# Reading a minibinder's interface with a Chloroflexota ATP-binding protein

The binder covers a largely helical surface on an ATP-binding protein from Chloroflexota. One part is an N-terminal helix rich in arginine and leucine, and the other is a patch of histidines, valine and methionines.

Target sequence: MPGNLRGQLEEARRRREVEQREFERQQAALHNGDIARGVHQRILIVGPCASGKSALVEALRQQGYNAHSAAQEHSHVKTMWLMNKPSHLIYLEVGIEAIKRRRNISWGAEYLQEENLRLAHARVHADCIINTDNLTPEQVVARALTFLHEAGLRE

Starting binder, 78 residues in three helices: NLPEFSEEEADLYMEHMLSYLENAERLIEEVRRKGKDVSEMERQLREMMRFIRRFLEKRNMESFNEVYRHYEELMRLA

Here is the predicted structure of the unmutated complex.
Amino acid sequence: MPGNLRGQLEEARRRREVEQREFERQQAALHNGDIARGVHQRILIVGPCASGKSALVEALRQQGYNAHSAAQEHSHVKTMWLMNKPSHLIYLEVGIEAIKRRRNISWGAEYLQEENLRLAHARVHADCIINTDNLTPEQVVARALTFLHEAGLRE
Amino acid sequence: NLPEFSEEEADLYMEHMLSYLENAERLIEEVRRKGKDVSEMERQLREMMRFIRRFLEKRNMESFNEVYRHYEELMRLA
């Protein structure tokens, strides 16, 4: 192998492990060491561009959930989301008309269809599907929290 | 132009690419143990490494997708 290539990739793996442990320490400190096992487990959010993935991740993390996203909609690896080893998968749906209302976009339904193809494996395996077309960001968060509470995960 | 990833975002994709390399090397060895020609699989592995290096320089999705394209071809050859 070229001298530094694998080493750089291995360092990235270590950095991600360190970030995860730091998050867990911060959550334990906020809850006086008493955090639910669900707070340690990865909750993965996927969905097409403009579906609101980043806003949901941020909102859930602020409430102590170990939420992450992956750019599955851009990946030719249909099963990429599995590499995060999530305990729960939340899929955000969005239609082209909702995207047009939210964004000034230069791409149309064909691009959304391509993203949906890349997301198809995740869609079939999702534990929770939230159609965002007629929901505010706050309503999306509320739907996700309802799912997480029903699944037995604490804040 | 696709935006460049932050270091934190790029770390996710680098972890994936490490897993692809590990699996590609495993698959090549399995096929070699069966006595089959691995030359084309090894060519795909070299292309994977070329695009991984480009990803380390550019940190963009285009480079990641090229790594995957060659990994996918390597898997088909197995």

Every structure and binding effect here is a computational prediction rather than a measurement. Each mutant alters the binder and is compared with the working design, the best one so far.

## 1. Y68N

Binder Y68, in helix 3, packs against target V77. Up, down or flat: predicted binding after Y68N?

Result: Far down. No reliable pose emerges. Small, polar asparagine probably cannot replace the ring's broad hydrophobic surface.

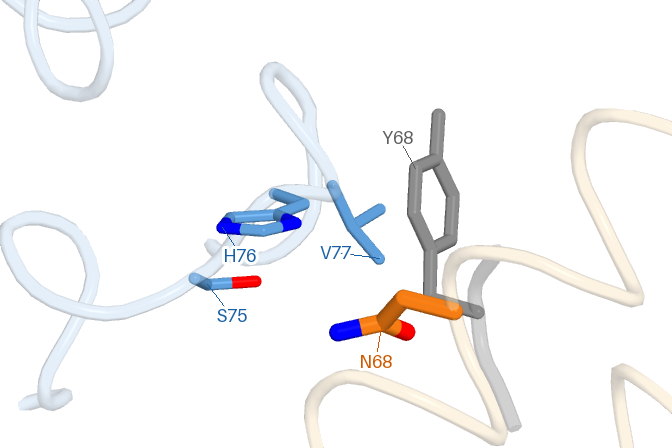
Y68N overlaid on the earlier pose near target S75, H76 and V77, with the old side chain gray, the new one orange and target residues blue. These views use one predicted model apiece and draw its polar contacts as dashes; the text goes by what most predictions agree on, which may be fewer bonds.

## 2. E7A/Y20H

Binder E7 and Y20, both in helix 1, have no steady hold on the target. Would you keep E7A/Y20H or drop it?

Result: Keep it; predicted binding improves, making this the working design. Neither new residue makes steady contact, so any effect seems indirect and neither can take the credit. Binder Y13 gains contacts with target M83 and N84, and binder E15 pairs with target K85, while binder E22 loses its salt bridge to target R13.

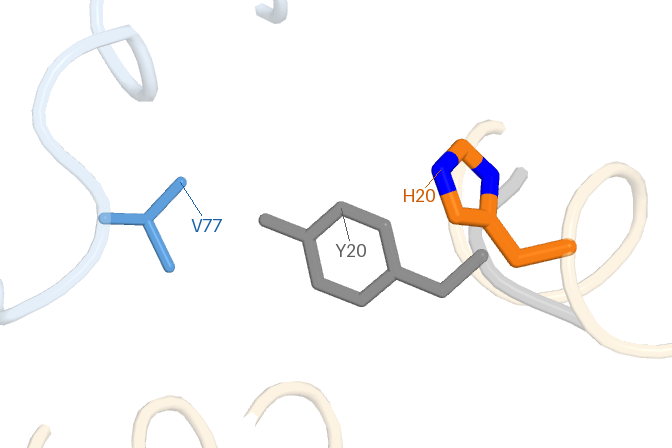
Y20H near target V77.

## 3. E22F/N65I

Binder E22, in helix 1, now forms a salt bridge with target R6. Binder N65, in helix 3, hydrogen-bonds to the backbone of target H76. What happens to binding with E22F/N65I?

Result: Predicted binding decreases sharply, with no trustworthy pose. Neither hydrophobic replacement can make the original polar interaction, and either loss could be responsible.

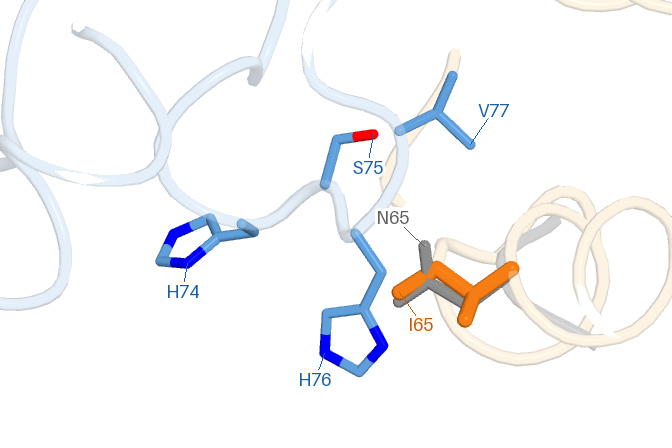
N65I overlaid on the earlier pose near target H74, S75, H76 and V77.

## 4. A7Q

Binder A7 makes no lasting target contact. Is complex formation favoured or disfavoured by A7Q?

Result: Favoured in the prediction, and the mutant becomes the working design. Glutamine just brushes target R15, while binder L12 and H16 gain contacts with target M83. A longer, neutral polar side chain may suit this charged edge, though so light a touch explains little.

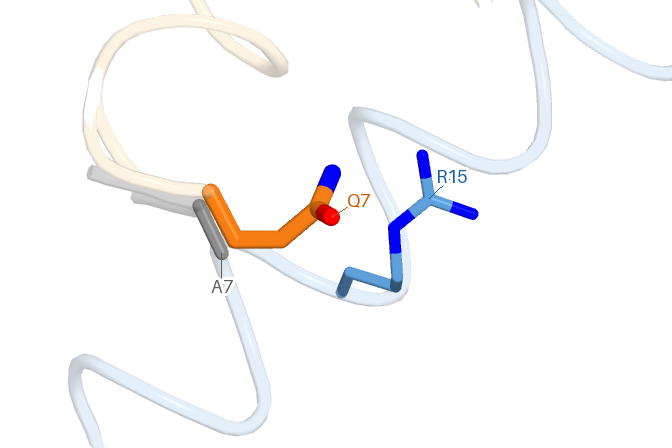
A7Q near target R15.

## 5. L12V

Binder L12, in helix 1, rests against target R16, M83 and N84. Does L12V send predicted binding up, down or neither?

Result: Up, and L12V joins the working design. Valine keeps all three partners. Binder E8 gains a hydrogen bond to target H68, and binder E9 gains one to the backbone of target A71. The shorter side chain may let the helix settle into a better fit.

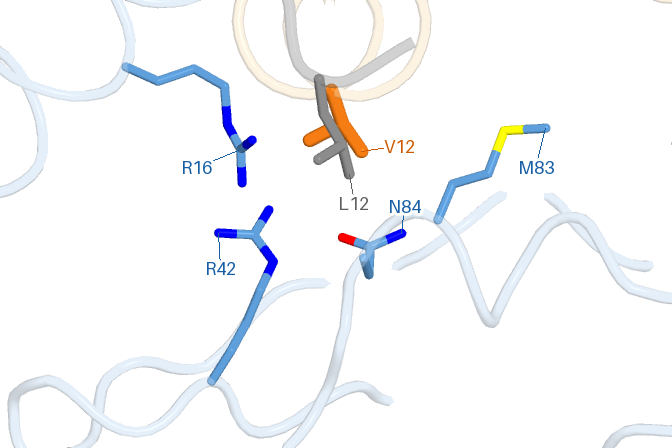
L12V among target R16, R42, M83 and N84.

## 6. M17A/M49L

Binder M17, in helix 1, grazes target L9, and binder M49, in helix 2, lies against target L5. Keep M17A/M49L or drop it?

Result: Drop it; predicted binding suffers badly. Both new residues touch those same leucines, but binder V12 loses target M83 and N84, and binder E9 loses its backbone bond. Altered packing may displace helix 1, though this pair cannot show which mutation matters.

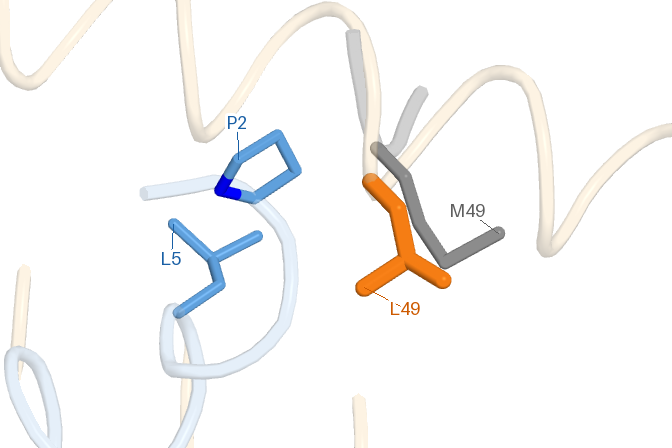
M49L near target P2 and L5.

## 7. L21Y

Binder L21, in helix 1, sits against target M1. Suppose we introduce L21Y: what happens to binding?

Result: Predicted binding decreases steeply. Tyrosine finds no steady partner and the pose shifts, separating binder V12 from target M83. The ring is probably too bulky for leucine's place.

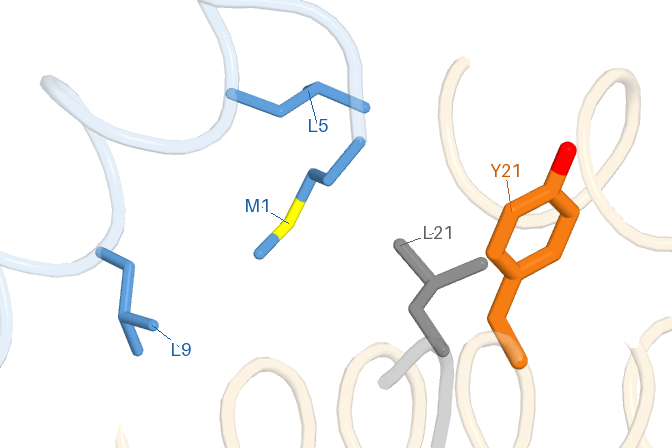
L21Y near target M1, L5 and L9.

## 8. K36R

Binder K36 sits in a loop with no steady target contact. Does K36R favour or disfavour the complex?

Result: Neither; predicted formation is essentially unaffected, and K36 stays. Arginine keeps the charge and likewise remains clear of the target.

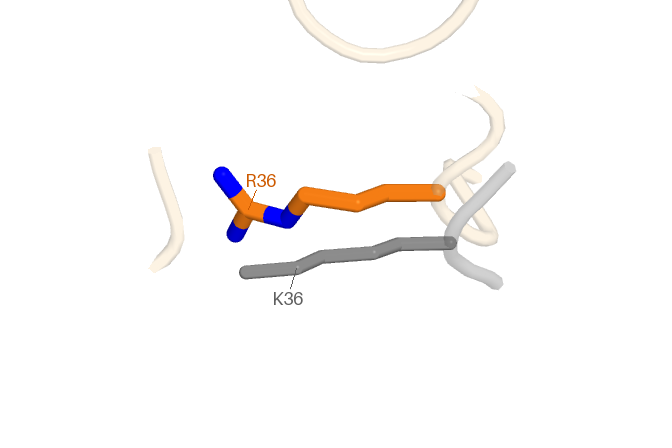
K36R, with no target residue close enough to draw.

## 9. M17A

Binder M17 only skims target L9. Up, down or flat: predicted binding after M17A alone?

Result: Far down. Alanine still skims that leucine, but binder V12 again loses target M83 and N84. M17A is enough to explain mutant 6, leaving M49L's effect unknown. Methionine's bulk may support the binder's own packing and so position helix 1.

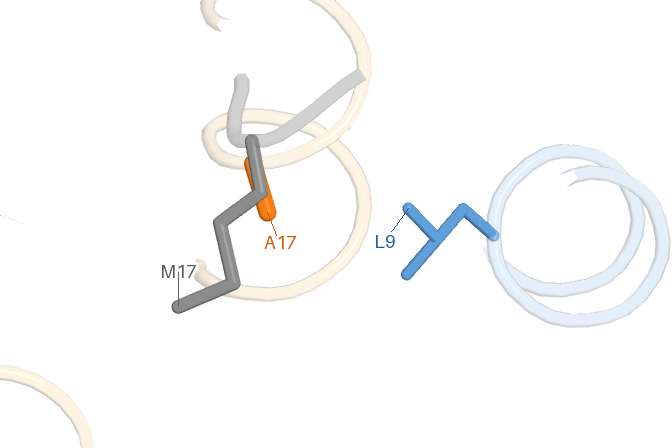
M17A beside target L9.

## 10. F5L/L21Y

Binder F5, in the opening loop, lightly touches target A71, while binder L21 contacts target M1. Would you keep F5L/L21Y?

Result: Drop it; predicted binding suffers heavily. Both replacements only graze those partners, and binder L18 and I52 lose target R6 and L9, respectively. L21Y does comparable harm alone, so F5L's effect is unresolved.

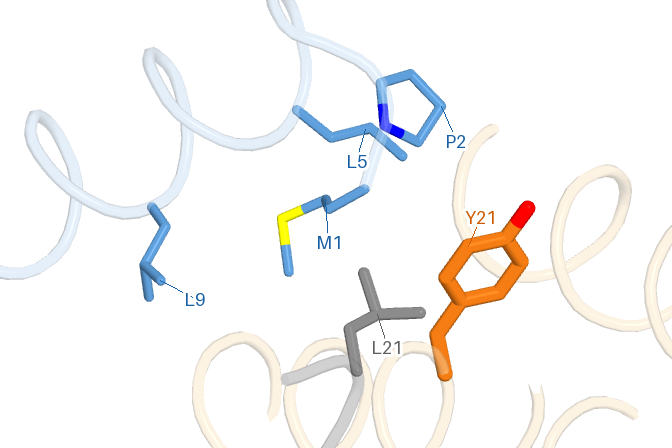
L21Y near target M1, P2, L5 and L9.

## 11. E4P

Binder E4, also in the opening loop, has no regular target partner. What happens to binding with E4P?

Result: Predicted binding stays put, and E4 remains. Proline finds no partner either. A few contacts lapse, including binder P3 with target H74, but the loop seems to tolerate a stiffer backbone.

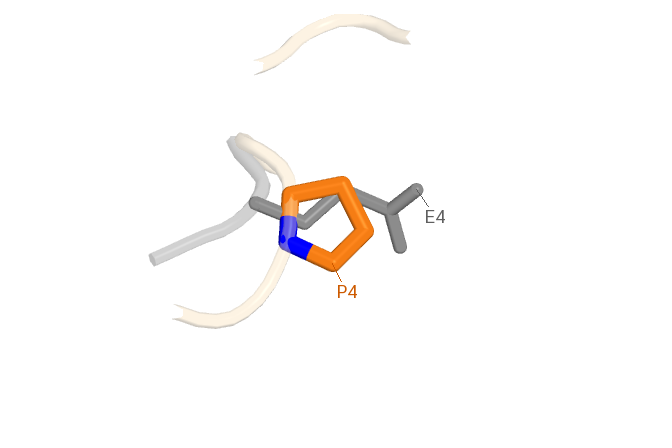
E4P, with no target residue within drawing range.

## 12. V12L/R53E

Binder V12 nestles against target R16, M83 and N84. Binder R53, in helix 2, brushes target P2 and L5. Is complex formation favoured or disfavoured by V12L/R53E?

Result: Disfavoured in the prediction. Leucine keeps the three partners and glutamate brushes only target L5. The bond from binder E9 to target A71, which arrived with valine, disappears. Undoing L12V plausibly explains the decline, although R53E may contribute.

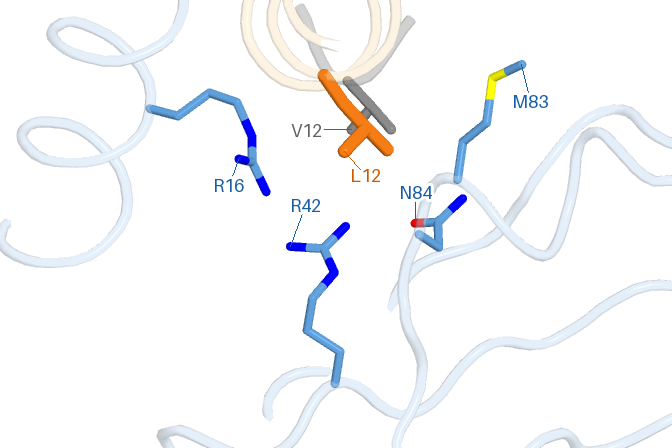
V12L among target R16, R42, M83 and N84.

## 13. H16Q

Binder H16, in helix 1, packs against target M83 and hydrogen-bonds to its backbone. Up, down or flat: predicted binding after H16Q?

Result: Flat, so H16 stays. Glutamine preserves the packing without the hydrogen bond, suggesting that this bond is dispensable.

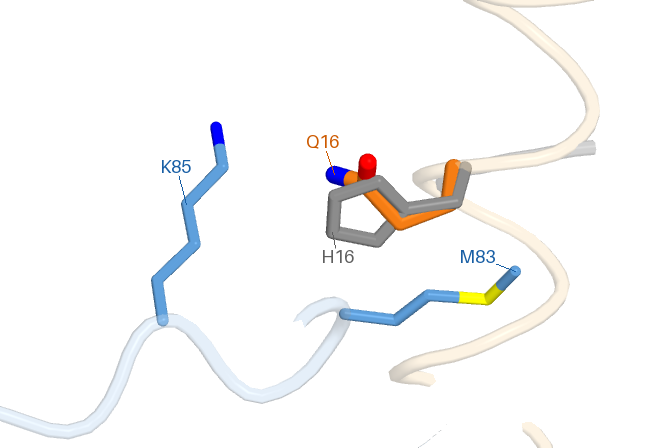
H16Q near target M83 and K85.

## 14. L21Y/Y68H

Binder L21 touches target M1, and binder Y68 now covers both target V77 and M83. Keep L21Y/Y68H or drop it?

Result: Drop it; predicted binding suffers greatly. The new tyrosine barely reaches target M1 and P2, while histidine keeps target V77 but loses M83. Both ends of the interface change, and L21Y could explain the fall by itself.

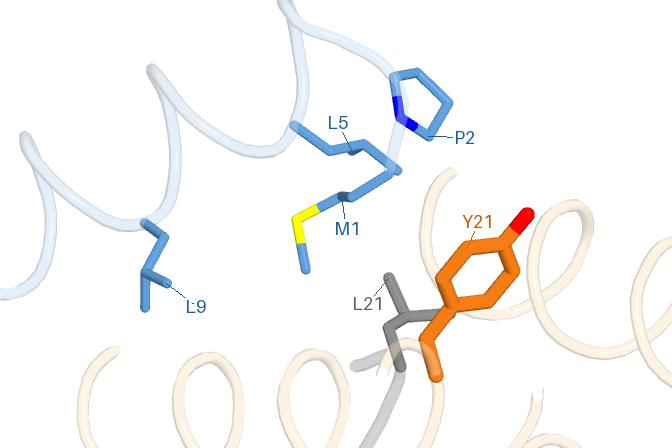
L21Y beside target M1, P2, L5 and L9.

## 15. K58R

Binder K58, in helix 2, makes no steady target contact. If we introduce K58R, what happens to binding?

Result: Predicted binding stays about the same, and K58 is retained. Arginine offers the same charge and also finds no partner.

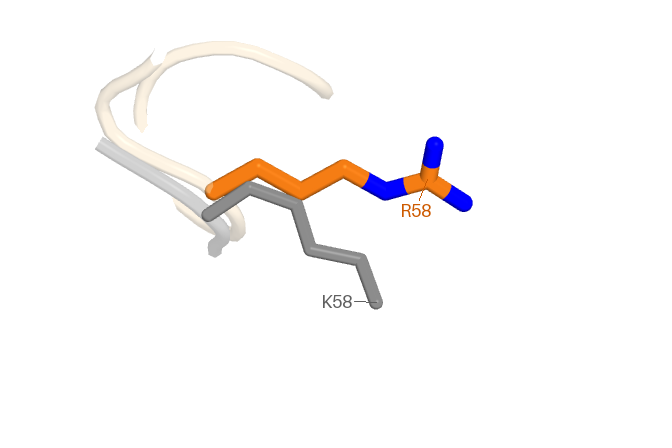
K58R, with no target residue near enough to show.

## 16. E22K

Binder E22 forms a salt bridge with target R6. Does E22K favour or disfavour the complex?

Result: It is strongly disfavoured in the prediction, which yields no dependable pose. Lysine probably turns attraction into repulsion. Losing this bridge could also account for mutant 3, so N65I's own effect remains open.

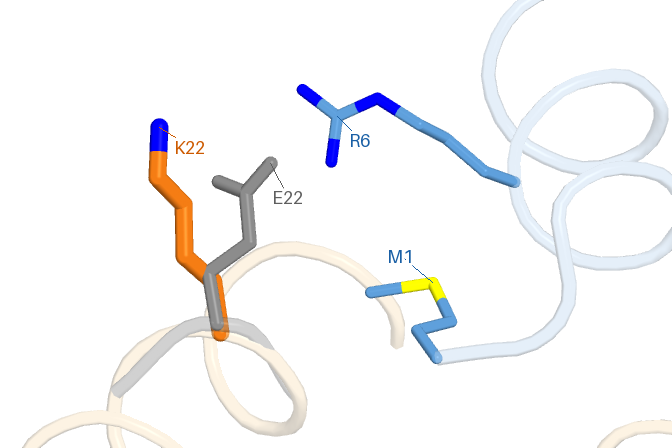
E22K overlaid on the earlier pose near target M1 and R6.

## 17. Y68L

Binder Y68 spans target V77 and M83. Does Y68L move predicted binding up, down or neither?

Result: Far down. Leucine holds target V77 but loses M83, and binder E8 and E9 lose their hydrogen bonds to the target. Hydrophobicity alone appears insufficient; tyrosine's size and shape probably matter.

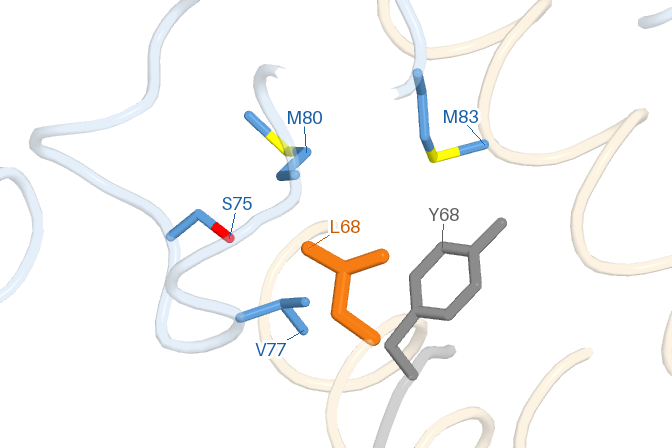
Y68L near target S75, V77, M80 and M83.

## 18. E9F

Binder E9, in helix 1, lies against target A70 and hydrogen-bonds to the backbone of target A71. Would you keep E9F or drop it?

Result: Drop it; predicted binding suffers severely, and no convincing pose remains. Phenylalanine cannot make that bond, and its ring may crowd the target's backbone.

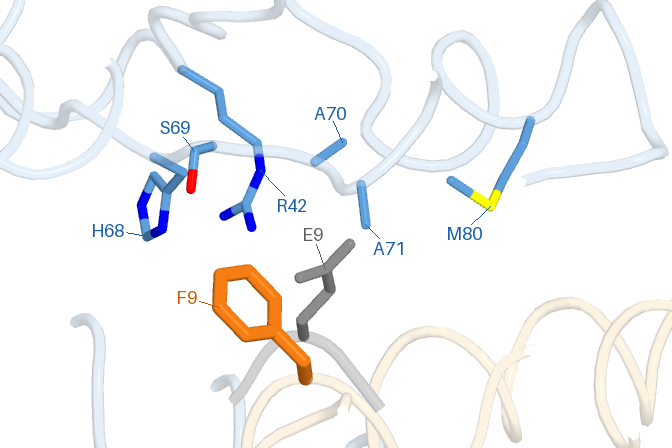
E9F overlaid on the earlier pose near target R42, H68, S69, A70, A71 and M80.

## 19. H16Q/Y68H

Binder H16 and Y68 both contact target M83, and the tyrosine also reaches target V77. What happens to binding with H16Q/Y68H?

Result: Predicted binding decreases sharply. Glutamine still packs against target M83, but the new histidine and binder V12 both lose it. Because H16Q alone is neutral, Y68H is the likely cause, its smaller, more polar ring covering the patch poorly.

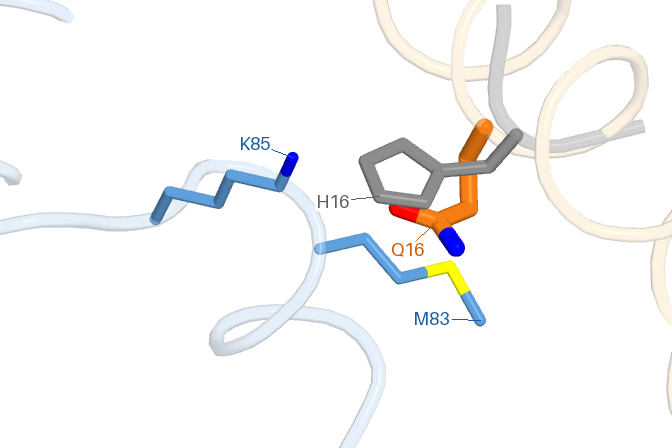
H16Q beside target M83 and K85.

## What the target wants from a binder

The best design is mutant 5, carrying E7Q, L12V and Y20H. Its predicted binding is far better than the start's, and its interface is modelled with confidence.

Final binder: NLPEFSQEEADVYMEHMLSHLENAERLIEEVRRKGKDVSEMERQLREMMRFIRRFLEKRNMESFNEVYRHYEELMRLA

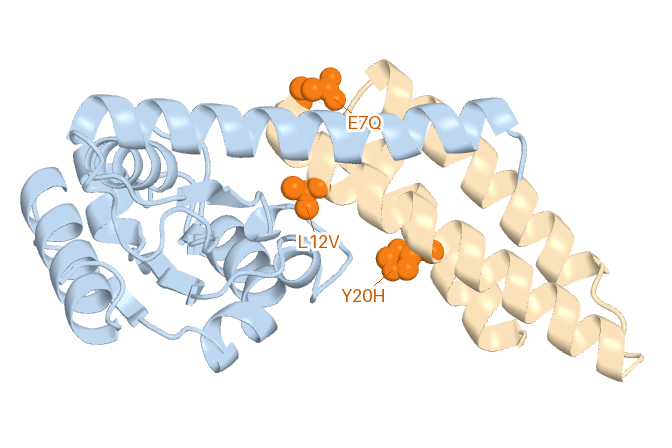
The final complex, with the target pale blue, the binder pale orange and side chains that differ from the start as orange spheres.

Along the target's N-terminal helix, the predictions favour acidic partners for the arginines. Binder E22 pairs with target R6, while binder D11 and E15, never mutated here, pair with target R15, R13 and R16. They also favour flexible hydrophobic side chains nearby: binder L21 against target M1, and binder M17 despite its slight contact with target L9.

On the target's V77, M80 and M83 patch, the predictions favour a large aromatic at binder position 68, alongside the unmutated binder Y13 and F64. At the patch's edge they prefer valine to leucine at binder position 12, and a glutamate at position 9 that can bond to the target's backbone. Glutamine beats alanine at binder position 7, and positions 4, 16, 36 and 58 tolerate the substitutions tried.

The predictions argue against a positive charge at binder position 22, bulky rings at 9 or 21, and smaller side chains at 17 or 68.